Refining a minibinder against ribosomal RNA large subunit methyltransferase H

The starting design was a 71-residue minibinder with three helices, and it had no well-defined position on its target, bacterial ribosomal RNA large subunit methyltransferase H. All structures and changes in binding described here were computed, and none was checked by experiment.

Target sequence: MRIIFLVVGRLKAGPERELVDEYIKRAGPIARSLGFRGIEEIEVPSGGGLDAEADRILAKLPSGAKCIRLDEFGRAQRSREFSENLAKWRDQGVPDLVFLIGGAEGYGDAVKSAVPDTLAFGPQTWPHRFVRVMVTEQVYRAVSILAGTPYHKD

Starting binder sequence: MKSAEEMLEEMEEVYEELLESLDFDALSEAFWELFEEIAEEGYTKEEIEEMFDFFIELKKSFLEEEEEANQ

Modelled complex:
Amino acid sequence: MRIIFLVVGRLKAGPERELVDEYIKRAGPIARSLGFRGIEEIEVPSGGGLDAEADRILAKLPSGAKCIRLDEFGRAQRSREFSENLAKWRDQGVPDLVFLIGGAEGYGDAVKSAVPDTLAFGPQTWPHRFVRVMVTEQVYRAVSILAGTPYHKD
Amino acid sequence: MKSAEEMLEEMEEVYEELLESLDFDALSEAFWELFEEIAEEGYTKEEIEEMFDFFIELKKSFLEEEEEANQ
Repeated sequence: MRIIFLVVGRLKAGPERELVDEYIKRAGPIARSLGFRGIEEIEVPSGGGLDAEADRILAKLPSGAKCIRLDEFGRAQRSREFSENLAKWRDQGVPDLVFLIGGAEGYGDAVKSAVPDTLAFGPQTWPHRFVRVMVTEQVYRAVSILAGTPYHKD
Repeated sequence: MKSAEEMLEEMEEVYEELLESLDFDALSEAFWELFEEIAEEGYTKEEIEEMFDFFIELKKSFLEEEEEANQ
């Protein structure tokens, strides 16, 4: 199973870009040791309104992917539950797992209909650049839990 | 509830200790504990952005120190 971050908008050069890259860099080898095929990031252009962004998102979704959109009103998960879900989808033969991060104004209706599954990081509304760092960290934490490395502590 | 200023002072103290260890996982774990605390409190958006920006620079500085130590 590939793990894909499909994101609307470019993360500019700077500290957040470096941290996202570092988490992906650290998580990649661990994920491959667990039987995942890798961790990728795909950026689509922001702008043109929610419908134009939705078209760009849907055009990039792999066929047969498991998709979860990040949403402040979405379902919260504990880190151990999240790691168990990754392993479950891998074992079910899911070819691609996509974490979708919308633009600053959220998602168009076509995306909400196509990707009903949601995830949240608590009740707080986070700036888009923080969500990018947070989701990559949570994937790093999840693969660390599955591998039994010392990063996550209950 | 800690003030935003008190949180920033604590983050700075944690940074100095963790930079000496060069343990990225320890720094990242300390950050998530702090974020969980921030998420449950009533900080303004501006205060949250300031705390996050400080921590992002902290992690960047840590990565730079770690890279130099490994070369």

Each mutant was built from the best design so far, called the template, and compared with it. All swaps were in the binder, and the target's residues are marked as such.

1. Ser28 to Lys changed a helix 2 residue with no established partner. Against the target, this variant was predicted to perform worse than the template. It too lacked a settled position, so no contact explained the decline, and serine stayed.

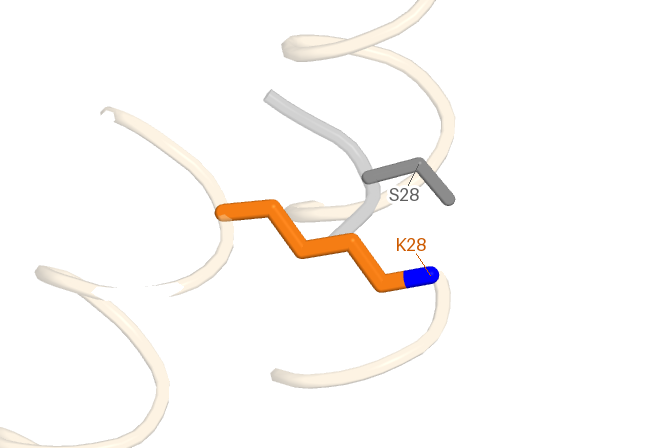
Ser28 to Lys, with the old binder laid onto the new pose, the old side chain gray and the new orange; target residues, blue in other close-ups, were too distant to draw. In every panel, a dashed line is a polar contact in that particular model; the text follows the consensus of the predictions, so the two can differ.

2. Lys60 to Glu reversed a charge on helix 3, where the lysine's contacts were unknown. This form was expected to grip the target about as tightly as the template. Glu60 rested on target Pro15 near target Glu18, whose like charge may have offset any benefit. The swap was dropped.

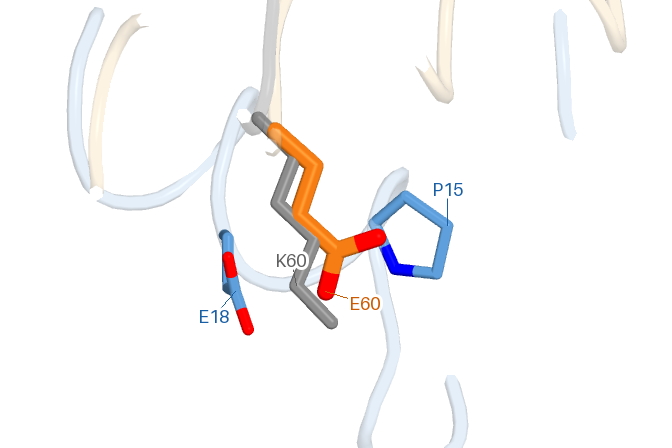
Lys60 to Glu, with target Pro15 and Glu18.

3. Phe52 to Met replaced a helix 3 ring, which had no assigned contacts, with a flexible chain. The result was no appreciable shift in predicted binding. The binder's placement remained uncertain, and the template stood.

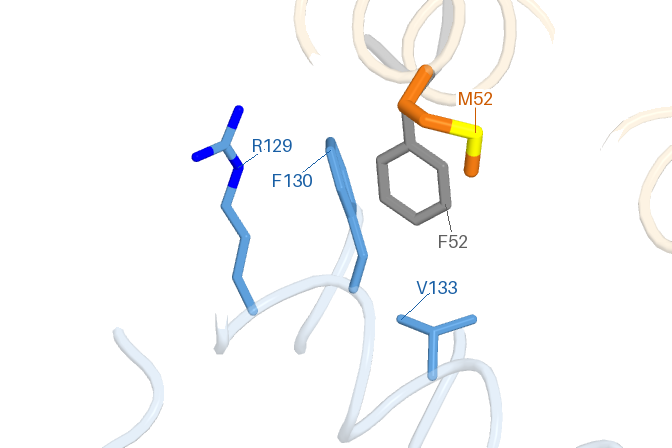
Phe52 to Met, with target Arg129, Phe130 and Val133.

4. Phe35 to Leu shrank a hydrophobic helix 2 residue whose partners were also undefined. The variant performed on par with the template in the predictions. It found no reliable seat on the target and was set aside.

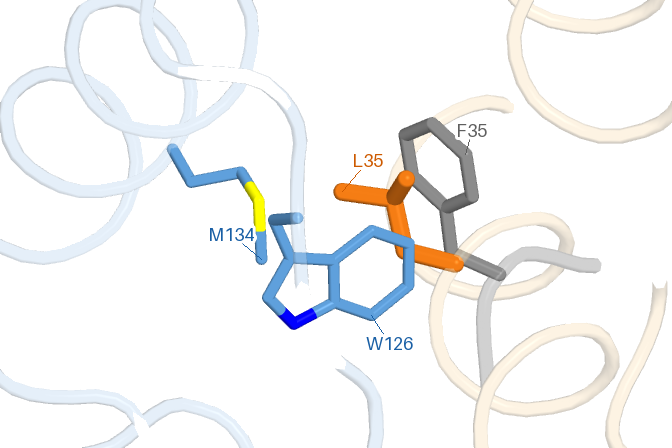
Phe35 to Leu, with target Trp126 and Met134.

5. Phe35 to Leu and Ala39 to Glu on helix 2 came with Phe52 to Leu and Leu63 to Phe on helix 3, all at sites without known contacts. The modelled grip was about as tight as the template's. Leu35 lay against target Trp126 and Met134, Glu39 against target Pro123, Leu52 against target Pro127 and Phe130, and Phe63 against target Glu18, Leu19 and Glu22. Defined contacts were evidently not enough for a gain, and none of the swaps was kept.

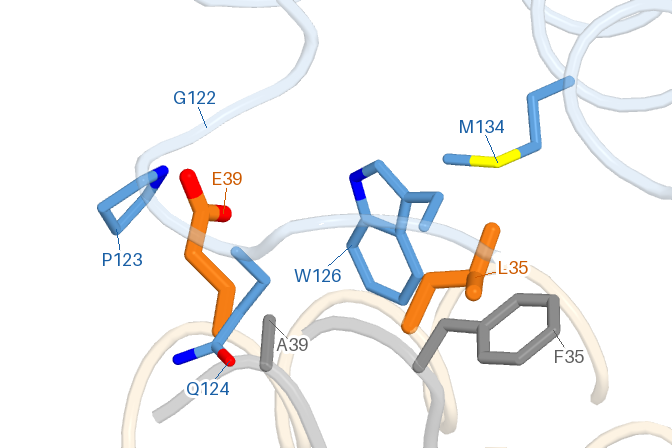
Ala39 to Glu and Phe35 to Leu, with target Pro123, Gln124, Trp126 and Met134.

6. Glu66 to Trp put a large ring near the end of helix 3, replacing an acid with no established partner. Computed binding showed no real shift. Trp66 only grazed target Arg26, probably burying too little surface to help, and was not retained.

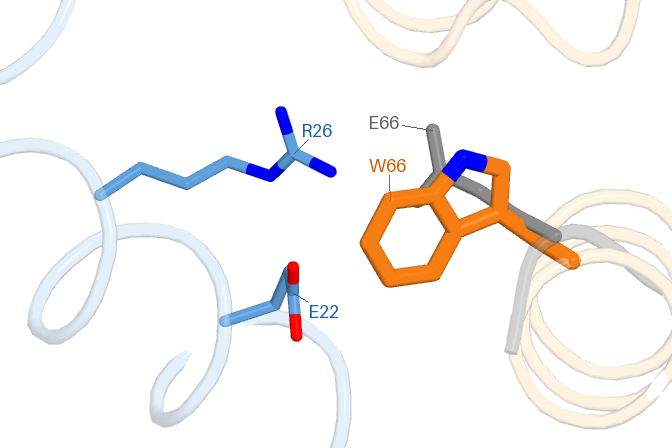
Glu66 to Trp, with target Glu22 and Arg26.

7. Ile48 to Leu moved a side-chain branch on helix 3, where the isoleucine had no dependable contacts. Against the target, this variant was predicted to perform far better than the template. The binder now sat in a defined position, with Leu48 nestled against target Gln124 and Trp126. Leucine may have fitted that loop better, and it also favors helices more than isoleucine does. This mutant became the template.

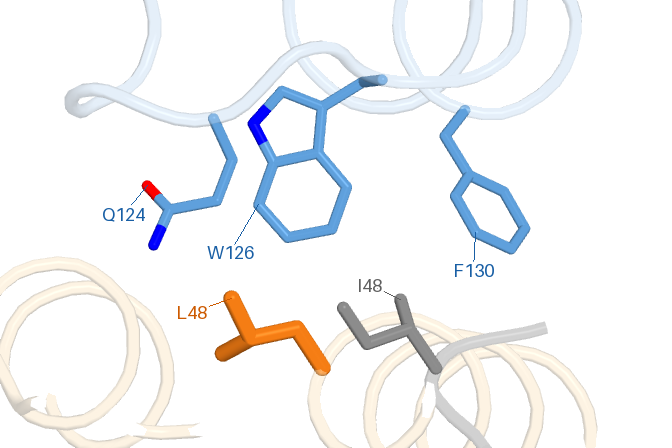
Ile48 to Leu, with target Gln124, Trp126 and Phe130.

8. Asp53 to Pro replaced a helix 3 residue that formed a salt bridge with target Arg129, touched target Phe130 and lay near the like charge of target Glu16. This form was expected to grip far less tightly. It lost its defined position, probably because proline, lacking a backbone amide hydrogen, disrupted the helix. The swap was discarded.

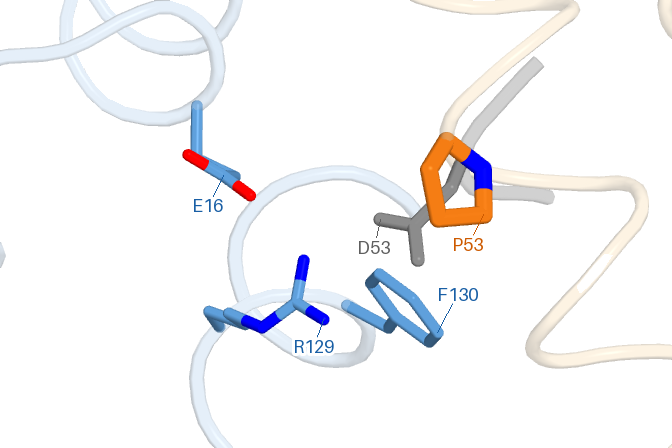
Asp53 to Pro, laid onto the earlier design's pose, with target Glu16, Arg129 and Phe130.

9. Glu67 to Arg reversed a charge late in helix 3, where the glutamate made no lasting target contact. What followed was an improvement in predicted binding. Arg67 formed a salt bridge with target Glu22, the likely source of the gain. Elsewhere, binder Asp25 met target Tyr140 and binder Ser28 hydrogen-bonded to target Tyr23, while binder Glu29 left target His152. Arg67 joined the template.

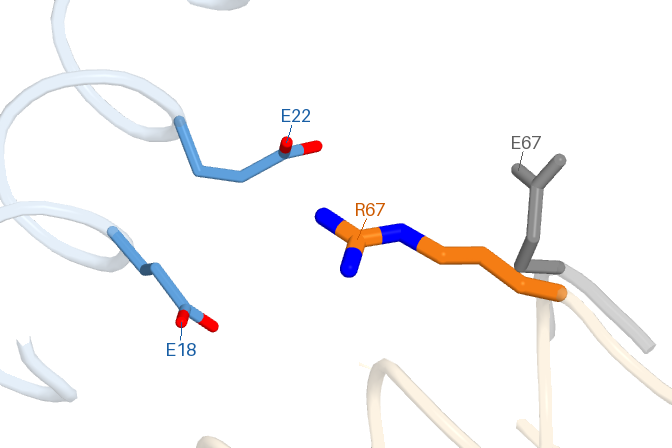
Glu67 to Arg, with target Glu18 and Glu22.

10. Asp23 to Tyr altered the loop before helix 2, where the aspartate leaned on target His152. The variant performed far worse than the template in the predictions and could no longer be placed reliably. Aspartate often caps the start of a helix, so the swap may have unsettled the binder's own fold. Asp23 stayed.

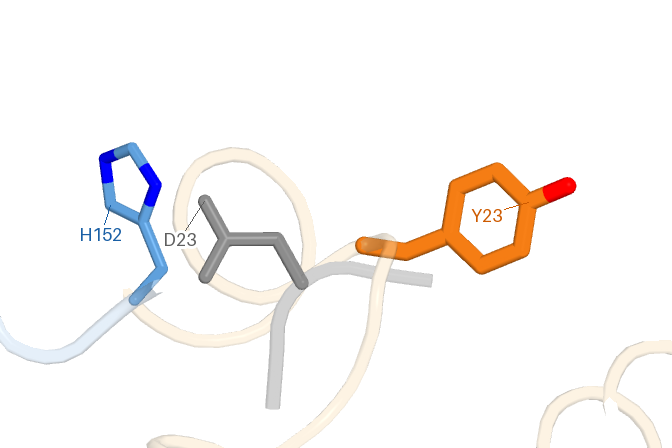
Asp23 to Tyr, laid onto the earlier design's pose, with target His152.

11. Glu29 to Ala on helix 2 accompanied Asp53 to Ser and Ile56 to Val on helix 3. Glu29 had brushed target Arg141 and Tyr151, Asp53 had sat among target Glu16, Arg129 and Phe130, and Ile56 had covered target Pro15, Glu16, Leu19 and Phe130. This form was predicted to grip more tightly. Ala29 just reached target Arg141, Ser53 skimmed target Phe130, and Val56 kept the isoleucine's partners except Phe130. Relieving repulsion from target Glu16 may have outweighed losing the salt bridges at binder positions 53 and 67 and the packing of binder Asp25 on target Tyr140. No single swap could be credited, and all three were carried forward.

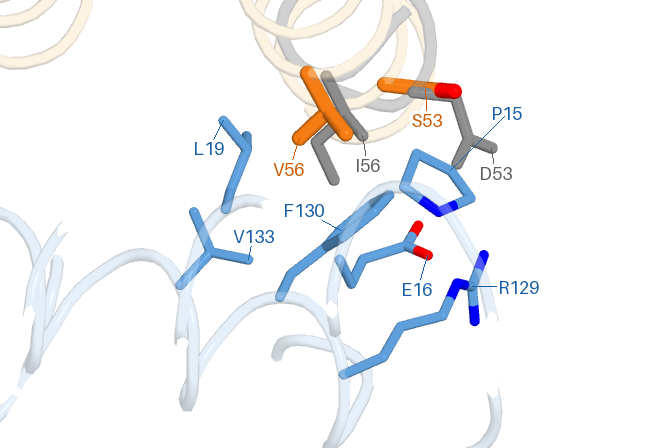
Ile56 to Val and Asp53 to Ser, with target Pro15, Glu16, Leu19, Arg129 and Phe130.

12. Leu8 to Met on helix 1 was combined with Lys45 to Leu and Val56 to Ile on helix 3. Leu8 had no regular target partner, Lys45 had rested on target Gln124, and Val56 on target Pro15, Glu16 and Leu19. Together the swaps brought a large decline in computed binding. Met8 stayed off the interface, Ile56 kept the valine's partners, and Leu45 scarcely reached target Gln124 and Thr125. Binder Trp32 lost target Ser79 and Phe121, and binder Glu40 lost its salt bridge to target Arg78, although binder Asp25 and Ser28 gained packing. Helix 2 may have shifted, but the responsible swap was unclear and none was kept.

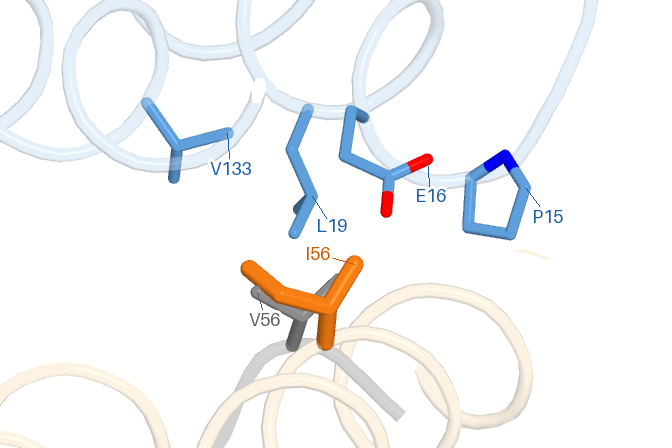
Val56 to Ile, with target Pro15, Glu16, Leu19 and Val133.

13. Leu8 to Met, again outside the interface, came with Phe35 to Leu and Phe52 to Met. Phe35 had pressed on target Phe121, Trp126 and Met134, and Phe52 on target Phe130, Val133 and Met134. The variant was predicted to perform on par with the template, which remained in place. Leu35 and Met52 both met target Trp126 and Phe130, and Met52 also reached target Pro127, suggesting that this patch accepted several hydrophobic shapes. The links to target Ser79 and Arg78 vanished here too, so their loss alone probably did not explain the previous decline.

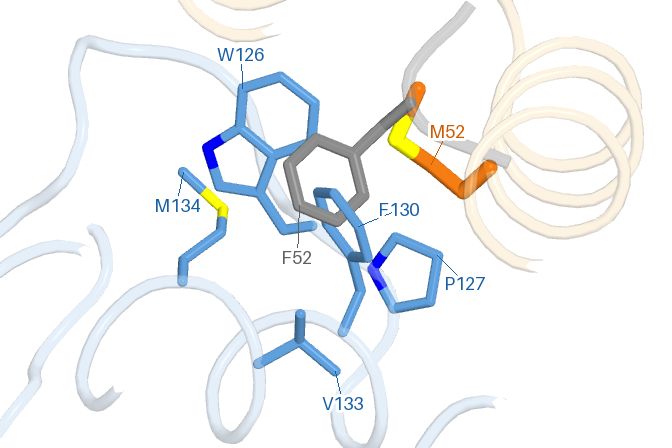
Phe52 to Met, with target Trp126, Pro127, Phe130, Val133 and Met134.

14. Asp25 to Thr, Ala29 to Thr and Glu40 to Arg on helix 2 joined Glu49 to Arg on helix 3. Asp25 had a salt bridge to target Arg26 and a hydrogen bond to target Tyr140, and Ala29 had grazed target Arg141. Glu40 had paired with target Arg78, and Glu49 had lain on target Trp126, Pro127 and Phe130. The modelled grip was far weaker, with no stable placement. Removing acids and adding arginines plausibly turned attraction to the target's arginines into repulsion, though the individual effects were not separated. The mutant was dropped.

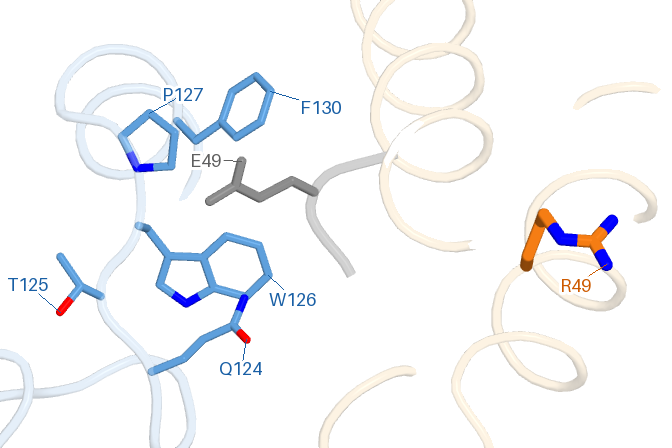
Glu49 to Arg, laid onto the earlier design's pose, with target Gln124, Thr125, Trp126, Pro127 and Phe130.

15. Ser28 to Leu, Lys45 to Gln, Phe52 to Met and Glu66 to Tyr spanned helices 2 and 3. Ser28 had hydrogen-bonded to target Glu137, Lys45 had touched target Gln124, and Phe52 had covered target Phe130, Val133 and Met134. Glu66 had paired with target Arg26 beside the like charge of target Glu22. Introducing the four gave an improvement in predicted binding. Leu28 settled against target Tyr23, Glu137 and Tyr140, Gln45 hydrogen-bonded to the backbone of target Thr125, and Met52 lay on target Trp126, Phe130 and Met134, while Tyr66 had no persistent partner. Binder Ala39, Val56 and Arg67 picked up target Gln124, Phe130 and Glu22 respectively, and binder Lys59 lost its hydrogen bond to target Tyr23. Broader packing, new hydrogen bonds and less repulsion may all have contributed, and the whole set entered the template.

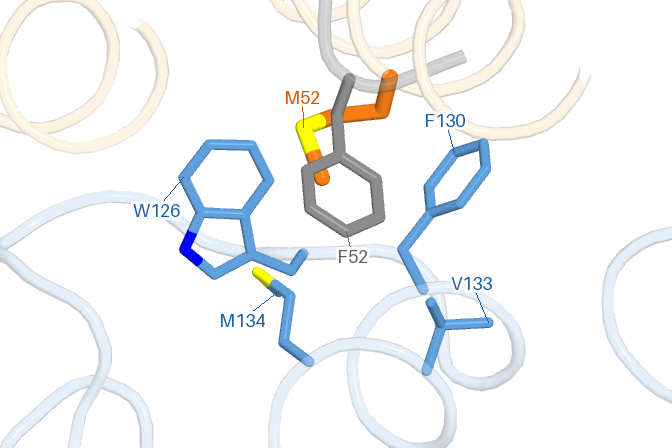
Phe52 to Met, with target Trp126, Phe130, Val133 and Met134.

16. Lys60 to Ala trimmed a helix 3 side chain that touched target Pro15 and formed a salt bridge with target Glu18. This form was expected to grip about as tightly as the template. Ala60 kept only the Pro15 contact, suggesting that the bridge added little. The swap was not adopted.

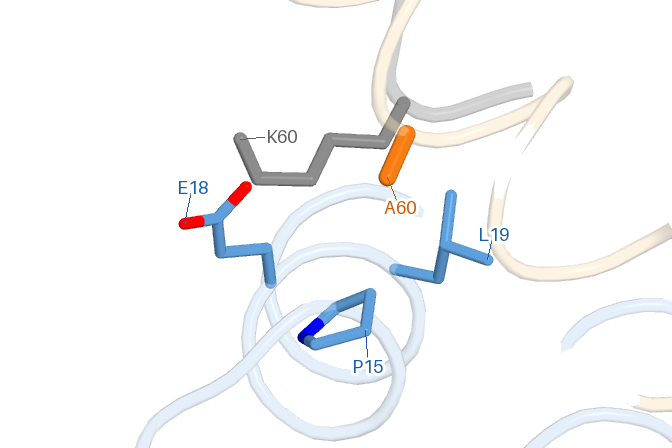
Lys60 to Ala, with target Pro15, Glu18 and Leu19.

The best design was mutant 15, predicted to bind far better than the start and with a well-defined interface. It carried Ser28 to Leu, Glu29 to Ala, Lys45 to Gln, Ile48 to Leu, Phe52 to Met, Asp53 to Ser, Ile56 to Val, Glu66 to Tyr and Glu67 to Arg.

Final binder sequence: MKSAEEMLEEMEEVYEELLESLDFDALLAAFWELFEEIAEEGYTQEELEEMMSFFVELKKSFLEEYREANQ

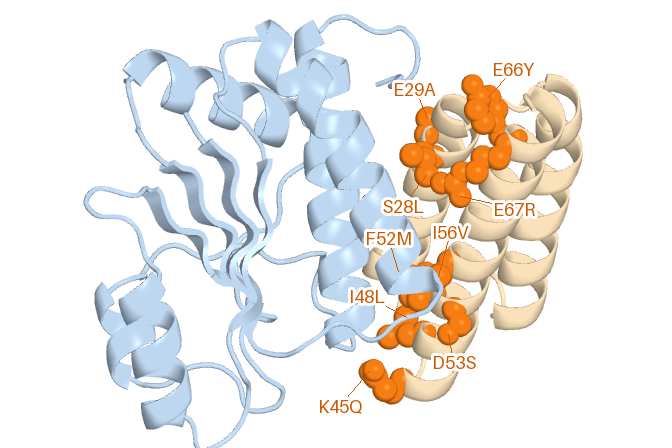
The final complex, with the target pale blue, the binder pale orange and side chains that differ from the start as orange spheres.

The predictions favored a hydrophobic center, with binder Trp32, Phe35, Leu48 and Met52 covering the target's Phe121, Trp126, Phe130 and Met134. Leucine at 48 gave the largest gain from a single swap, whereas positions 35 and 52 tolerated other nonpolar shapes. Binder Leu28 and Val56 extended the packing to target Tyr23, Tyr140 and Leu19.

Around that center, they favored polar partners: binder Arg67 for target Glu22, binder Lys59 for target Glu137, binder Asp25 for target Tyr140, and binder Gln45 and the nearby backbone for the target's Gln124 and Thr125. Of these, only Arg67 was tested alone. The predictions argued against proline within helix 3, tyrosine in place of binder Asp23, and a combined loss of the acids at binder positions 25, 40 and 49 that brought added positive charge.